The target is a YhcH/YjgK/YiaL family protein from Candidatus Scalindua sp.

Target sequence: MIIDRVEYCGCYPYGSAWNRAFTFLRTVTPNSEETKYEIQGDDIHAIISSYNTKEPHKFEAHREYVDIQCILEGQELIESTTLNELAVDIPYDSEKDVAFYLKSDSWKTISHLLPGIFIVFFPHDAHMPGVSVGDSPAFVKKVVVKIKAELLRL

Starting binder sequence: NEEEKEEDKELLEEILAQAIARYNANKKKVAAAGKKSSKGQQEADAKLAKSLLTSIESILKELKKLQ

A model of the two together, with the target as the first chain:
Amino acid sequence: MIIDRVEYCGCYPYGSAWNRAFTFLRTVTPNSEETKYEIQGDDIHAIISSYNTKEPHKFEAHREYVDIQCILEGQELIESTTLNELAVDIPYDSEKDVAFYLKSDSWKTISHLLPGIFIVFFPHDAHMPGVSVGDSPAFVKKVVVKIKAELLRL
Amino acid sequence: NEEEKEEDKELLEEILAQAIARYNANKKKVAAAGKKSSKGQQEADAKLAKSLLTSIESILKELKKLQ
């Protein structure tokens, strides 16, 4: 996984798909509509949504797409570890491109996601988004850009 | 570099055209419905219009940087 300031996205030589994702992200504001956006058909698309943060729950991972996540409003914690550290809870759903995993006693990273920060989850990264920073649920508006993994030449 | 600027311009113009088309479609929907739509629907349509105008302005700012 990668976590960095959006201003440093040019330090990552992942090619055209990466550049298109960040070109789109520069047009997004807290007032942007909560919907699906096509950047390059389904191969590169974005989802803007809002929710309240909650307590730690389940890890998720994706197989077909790499996630680039940015906060538009609010803040959250995201827990992450590598997929090989976890047991499957809900098997892979190819229509939603998601599987869910049980928590384990293995190592994890806890990232504080704020406006101006991006985080990247590759298919081998399990992540638990939307965890409350404080003691109570808080509003978050987030954009997730999904890039077909093959476009990043991983 | 010129190739990256051209790719950025093409993407920005495409998403601008989509935002404008959605803004105009929403205006036509509102005009056709008149006062017969619910109060909740009227508020949602107004919020969408403001959201789309903000997006258009943001995209135009990015296009100006490429001039």

All structures and outcomes here are computed rather than measured, with each effect judged by comparing predicted interfaces.

## Round 1: position 7

Binder E7, in helix 1, only grazes target S16. Does E to D at position 7 weaken or strengthen the predicted grip?

It strengthens it greatly, and D7 is carried forward. The shorter acid makes no steady contact with the target, so the contacts do not explain the gain.

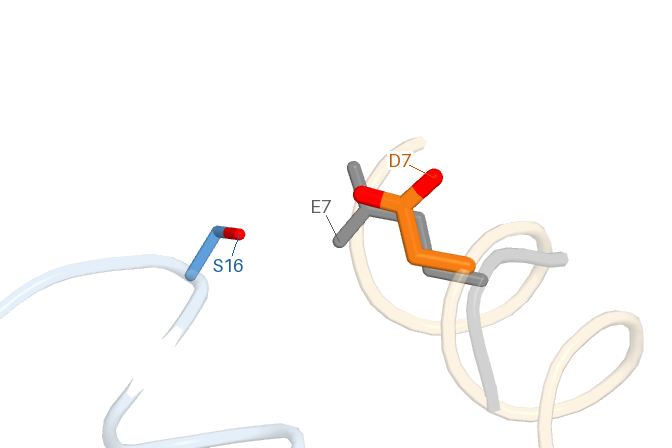
E to D at binder position 7 near target S16, with the old side chain gray, the new one orange and target residues blue. The close-ups each come from a single predicted structure, whose polar contacts are dashed; the discussion ignores those that don't recur across predictions.

## Round 2: positions 12 and 52

Binder L12 rests against target T23, while L52, in helix 2, brushes target E33. Consider L to Q at position 12 with L to K at position 52. Do they raise, lower or preserve predicted binding?

They lower it sharply, and no reliable bound structure emerges. Trading two leucines for polar residues may cost nonpolar packing, though neither replacement can be singled out.

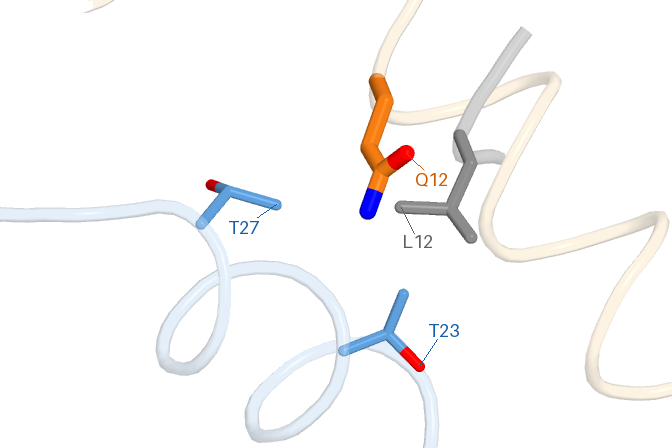
L to Q at binder position 12, with target T23 and T27.

## Round 3: position 48

Binder L48, in helix 2, lies against E33 in a target loop. After L to Y at position 48, is the binder expected to attach better?

No, far less well, and its placement becomes uncertain. Tyrosine's larger, rigid ring may not fit where leucine does.

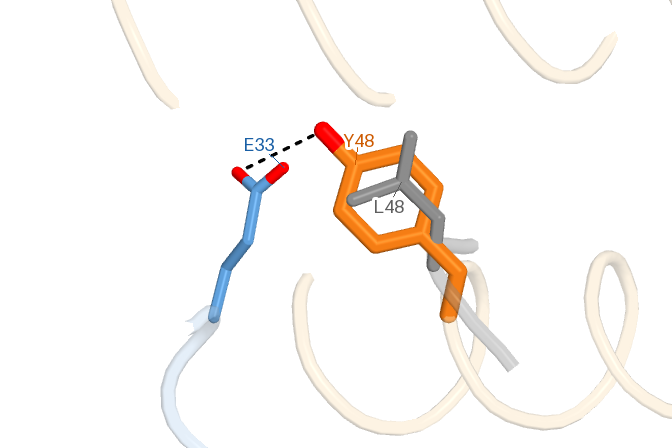
L to Y at binder position 48, with target E33.

## Round 4: position 4

Binder E4 makes only glancing contact with target N19. Would E to A at position 4 make predicted binding any different from the best design so far?

No, essentially no different, and E4 stays. Alanine makes no lasting contact, which suggests the glutamate contributes little in this design.

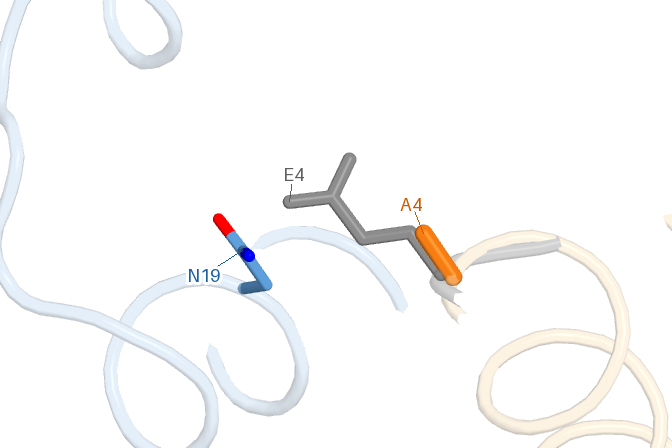
E to A at binder position 4, with target N19.

## Round 5: position 62

Binder E62, in helix 2, packs against target R26 and forms a salt bridge with it. Does E to P at position 62 loosen or tighten the modelled grip?

It loosens it severely, leaving no dependable pose. Proline cannot pair with arginine's charge and also tends to disrupt helices, so either effect could be responsible.

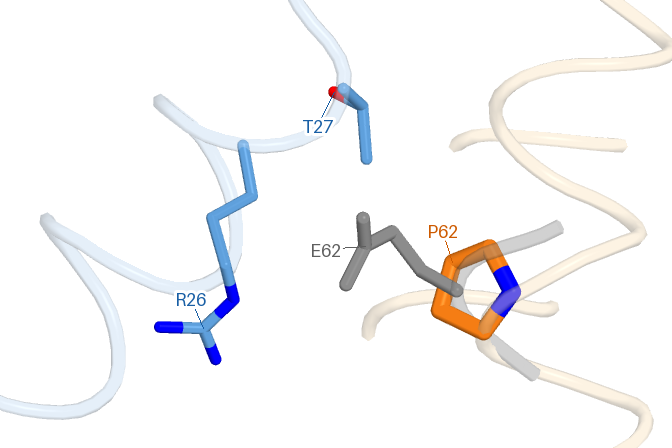
E to P at binder position 62, with target R26 and T27.

## Round 6: positions 8 and 62

Binder D8 touches and hydrogen-bonds to target T23, and binder E62 pairs with target R26. Take D to E at position 8 with E to G at position 62. Does predicted binding rise, fall or hold?

It falls steeply. E8 still touches T23 and bridges to R26, but G62 has no steady contact. Binder D7 gains a salt bridge to target R20 and binder I15 settles against target F24, while binder S58 loses its packing on target T27. The new contacts apparently cannot make up for what helix 2 loses, though the two replacements are not separated.

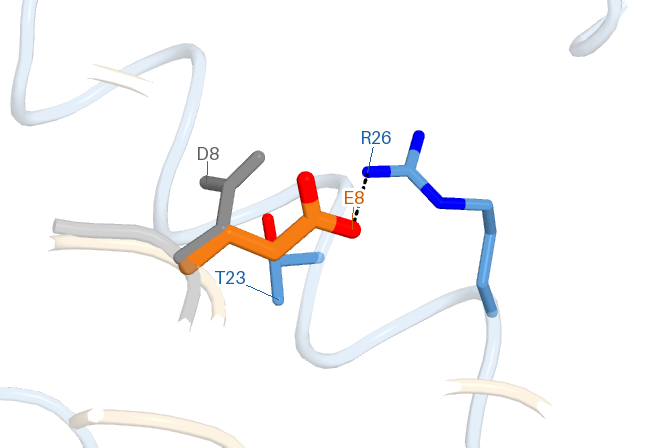
D to E at binder position 8, with target T23 and R26.

## Round 7: positions 8 and 12

Binder D8 and L12 both lean on target T23, D8 with a hydrogen bond. After D to N at position 8 and L to A at position 12, is the binder predicted to attach better?

No, much less well, with no convincing placement. L12 is also replaced in round 2, so losing its packing is a plausible cause, but removing the charge of D8 could contribute.

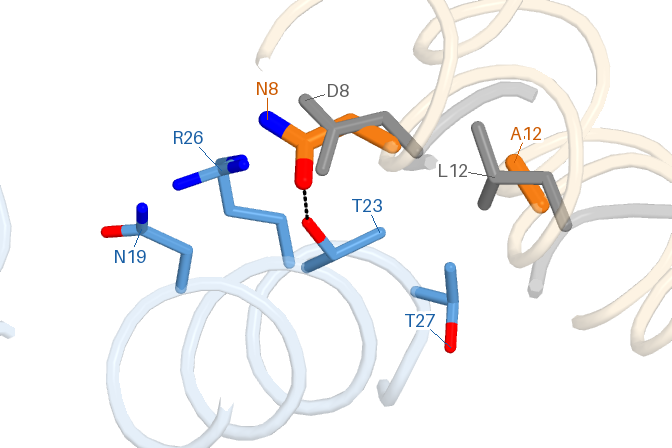
D to N at binder position 8 and L to A at position 12, with target N19, T23, R26 and T27.

## Round 8: position 62

Binder E62 holds its salt bridge to target R26. Would E to D at position 62 alter the computed binding?

Yes, it becomes far weaker, and the pose is unresolved. Aspartate keeps the charge but is one carbon shorter, so reach probably matters as well as charge.

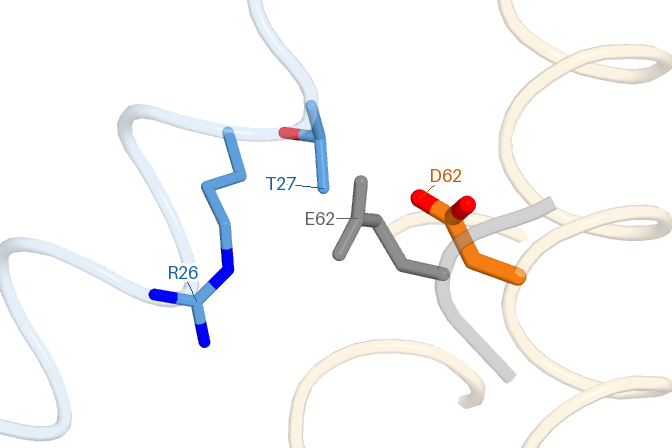
E to D at binder position 62, with target R26 and T27.

## Round 9: position 58

Binder S58, in helix 2, sits against target T27 and hydrogen-bonds to its backbone. Does S to A at position 58 weaken or strengthen the predicted hold?

Neither, it is essentially unchanged, and S58 stays. Alanine still packs against T27, and binder E14 gains a salt bridge to target R20. The hydroxyl seems dispensable, although the new bridge could mask a loss.

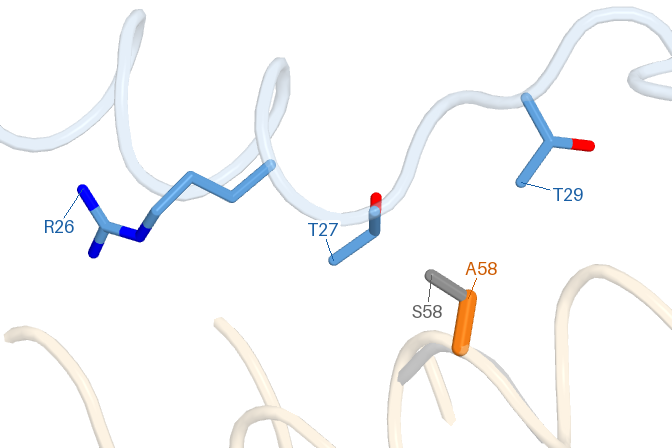
S to A at binder position 58, with target R26, T27 and T29.

## Round 10: positions 4 and 58

Binder E4 skims target N19, and binder S58 nestles against target T27, bonded to its backbone. Consider E to L at position 4 with S to F at position 58. Is predicted binding raised, lowered or preserved?

It is lowered greatly, and no trustworthy complex results. Both positions tolerate alanine, so added bulk is the likely problem. The closer contact at position 58 makes phenylalanine the stronger suspect, though it is not tested alone.

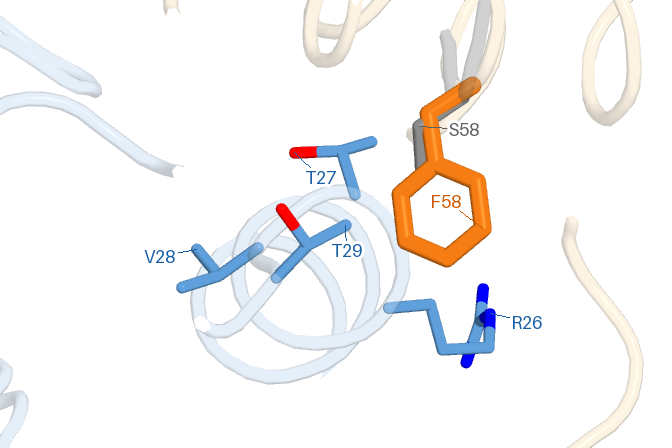
S to F at binder position 58, laid onto the earlier design's pose, with target R26, T27, V28 and T29.

## Round 11: positions 11 and 15

Binder L11 packs against target R20, T23 and I39, and binder I15 against target T27. After L to E at position 11 and I to L at position 15, is attachment expected to improve?

No, it is far poorer. E11 keeps R20 and T23 but loses I39, L15 lies against target F24, and binder D8 no longer packs on T23. A charge probably suits the nonpolar spot beside I39 badly, though the pair leaves the cause open.

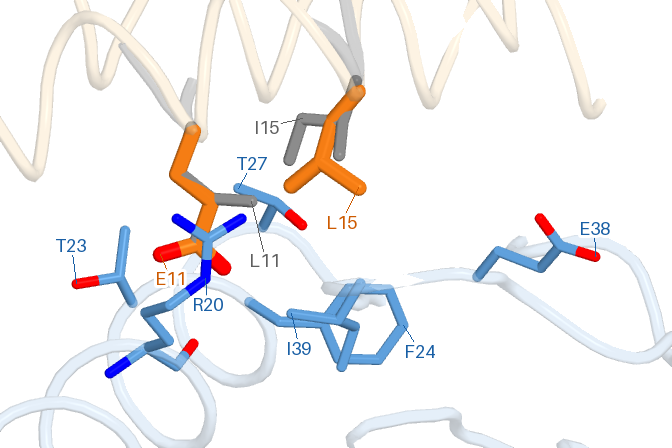
L to E at binder position 11 and I to L at position 15, with target R20, T23, F24, T27, E38 and I39.

## Round 12: position 62

Binder E62 lies along target R26, pairing with its charge. Would E to A at position 62 make any difference to modelled binding?

Yes, it is much weaker. A62 has no steady target contact. Since alanine suits helices well, this points to the lost interaction with R26 rather than a damaged helix.

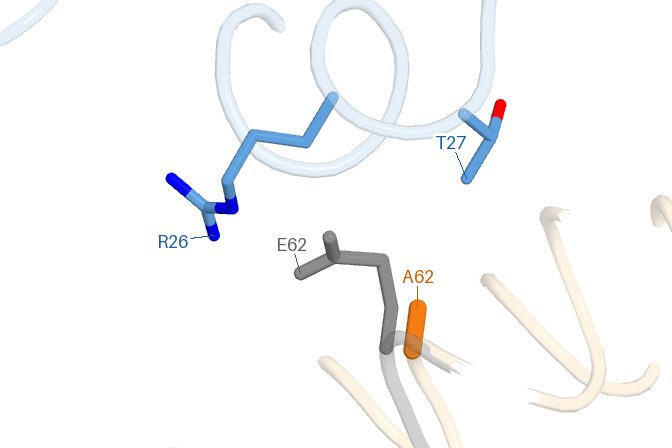
E to A at binder position 62, with target R26 and T27.

## Round 13: position 11

Binder L11 spans R20 and T23 on a target helix and I39 on a strand. Does L to A at position 11 weaken or strengthen the predicted grip?

It weakens it drastically, and the binder finds no clear placement. A methyl group probably cannot fill the space among these three residues, which supports a need for nonpolar bulk here.

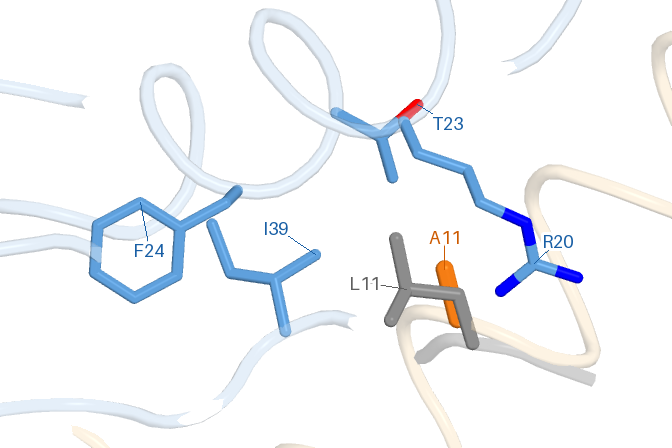
L to A at binder position 11, with target R20, T23, F24 and I39.

## Round 14: positions 22 and 50

Binder R22, in helix 1, forms a salt bridge with target E33, while K50, in helix 2, has no steady target contact. Take R to K at position 22 with K to S at position 50. Does predicted binding rise, fall or hold?

It rises, and both replacements are carried forward. K22 keeps the bridge, and S50 hydrogen-bonds to target N31, including through backbone. Binder T54 also bonds to N31, and binder D7 bridges to target R20. A small polar residue may let helix 2 settle against the loop, but neither replacement earns the credit alone.

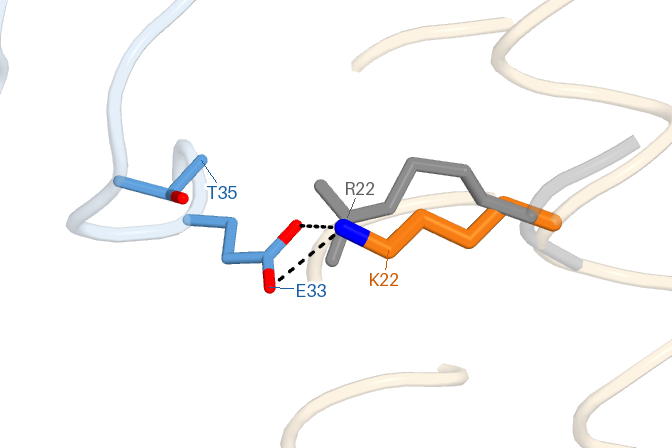
R to K at binder position 22, with target E33 and T35.

## Round 15: positions 22 and 59

Binder K22 pairs with target E33, and binder I59 presses on target T27. After K to R at position 22 and I to L at position 59, is the binder predicted to attach better?

No, far less well. Both new residues keep those contacts, while binder D7 loses its bridge to target R20. The local contacts do not explain so large a drop, and either replacement could be behind it.

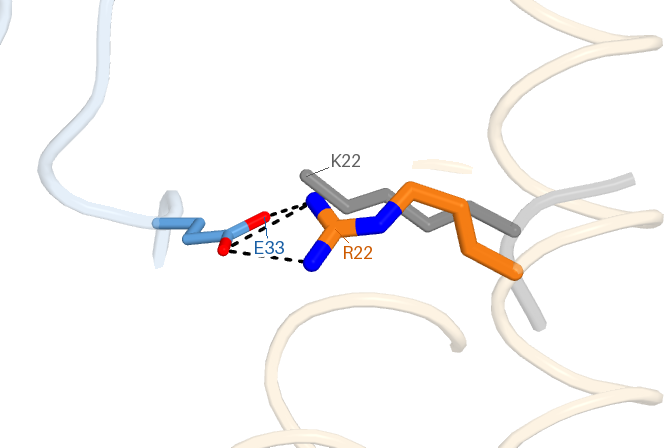
K to R at binder position 22, with target E33.

## Round 16: positions 51 and 54

Binder S51 hydrogen-bonds to the backbone of target N31 and touches E33. Binder T54 packs against target T29 and N31, bonding to the latter. Would S to R at position 51 with T to F at position 54 change predicted binding?

Yes, it is far weaker. Both new residues touch N31, but the hydrogen bonds to it disappear, including those of binder S50, as does the bridge from binder D7 to target R20. R51 also comes near the like charge of target K141. This loop appears to prefer small hydrogen-bonding partners.

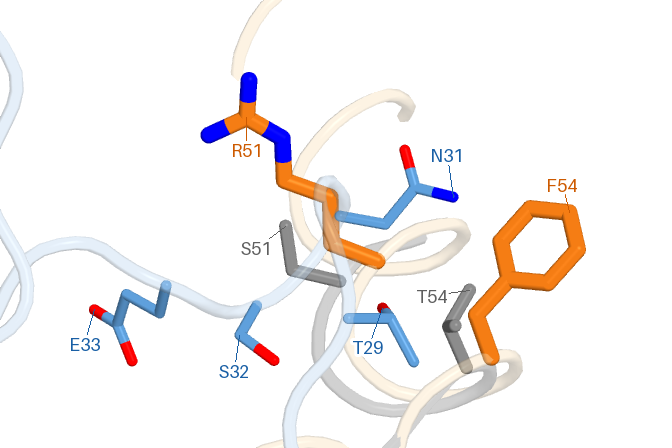
S to R at binder position 51 and T to F at position 54, with target T29, N31, S32 and E33.

## Round 17: positions 12 and 62

Binder L12 rests on target T23, and binder E62 bridges to target R26. Do L to Y at position 12 and E to F at position 62 loosen or tighten the computed grip?

They loosen it greatly, with no credible pose. Losing the glutamate could be enough, judging by earlier rounds, so this says little about tyrosine at position 12.

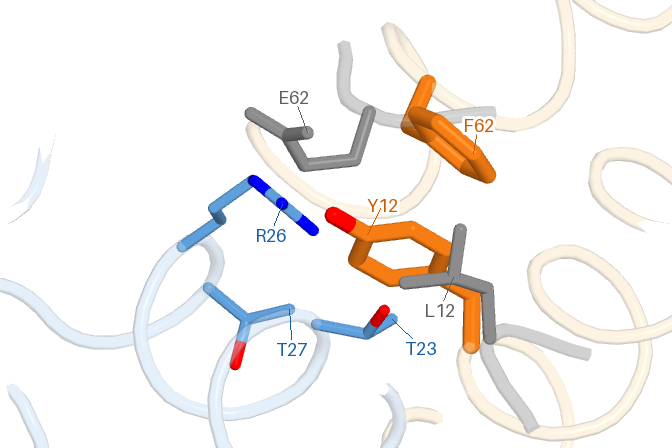
L to Y at binder position 12 and E to F at position 62, with target T23, R26 and T27.

## Round 18: positions 8 and 22

Binder D8 hydrogen-bonds to target T23, and binder K22 pairs with target E33. Consider D to T at position 8 with K to Y at position 22. Do they raise, lower or preserve predicted binding?

They lower it sharply, leaving the placement in doubt. Tyrosine cannot form the salt bridge, and branched threonine is a poor helix former, so either may contribute.

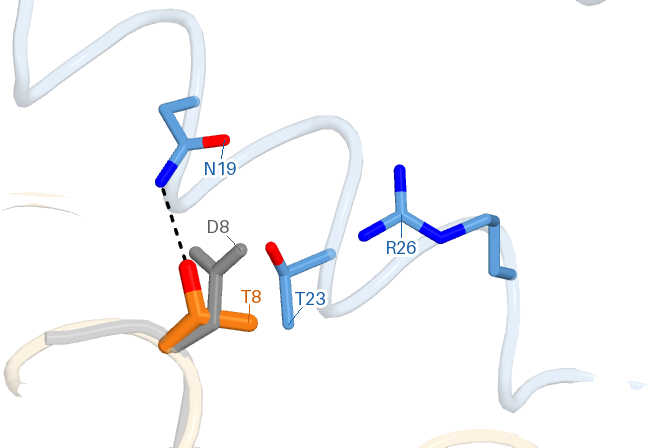
D to T at binder position 8, with target N19, T23 and R26.

## Round 19: positions 8 and 15

Binder D8 packs against and hydrogen-bonds to target T23, while binder I15 only brushes target F24 and T27 in the best design so far. After D to A at position 8 and I to L at position 15, is the binder expected to attach better?

Yes, it is, and both replacements are kept. A8 hardly touches T23, so the hydrogen bond is not essential here, and L15 packs against F24. Better nonpolar packing and alanine's liking for helices may both help. The result also suggests that E11, rather than L15, drives the loss in round 11.

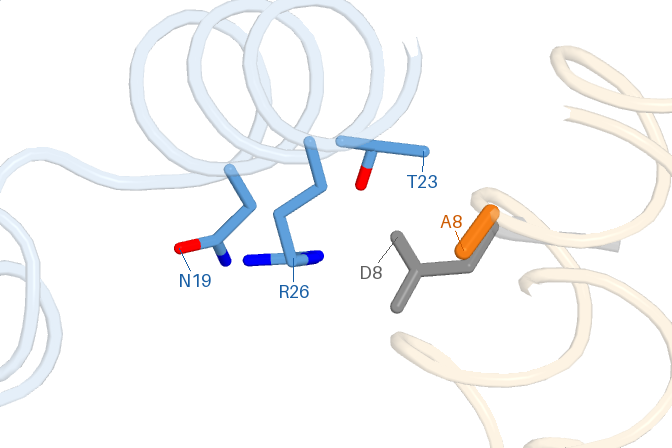
D to A at binder position 8, with target N19, T23 and R26.

## What the target favors

The design from round 19 is the best overall, with a confidently modelled interface and far better predicted binding than the start. It carries D7, A8, L15, K22 and S50.

Final binder sequence: NEEEKEDAKELLEELLAQAIAKYNANKKKVAAAGKKSSKGQQEADAKLASSLLTSIESILKELKKLQ

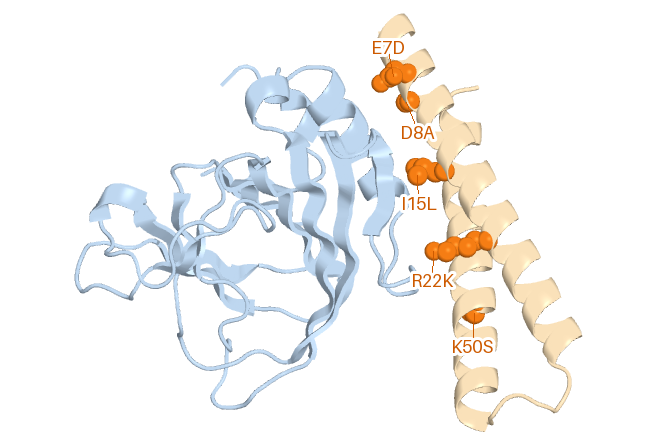
The final complex, with the target pale blue, the binder pale orange and side chains that differ from the start as orange spheres.

In binder helix 1, the predictions favor leucine at position 11, filling the space among target R20, T23 and I39. Leucines at 12 and 15 rest on target T23 and F24, though neither is tested alone. Aspartate is preferred to glutamate at 7 and ends up paired with target R20, while lysine at 22 pairs with target E33. Alanine at 8 works alongside L15.

In helix 2, they favor glutamate at 62, with both the charge and the length to meet target R26. Small hydroxyl-bearing residues at 50, 51 and 54 suit the target loop around N31. Leucine at 48 lies against target E33, while serine or alanine at 58 and isoleucine at 59 sit against target T27.

The predictions argue against shortening or neutralizing E62, shrinking L11 or putting tyrosine at 48. Less certainly, because the evidence comes from paired replacements, they also disfavor a charge at 11 and bulky side chains at 51, 54 and 58.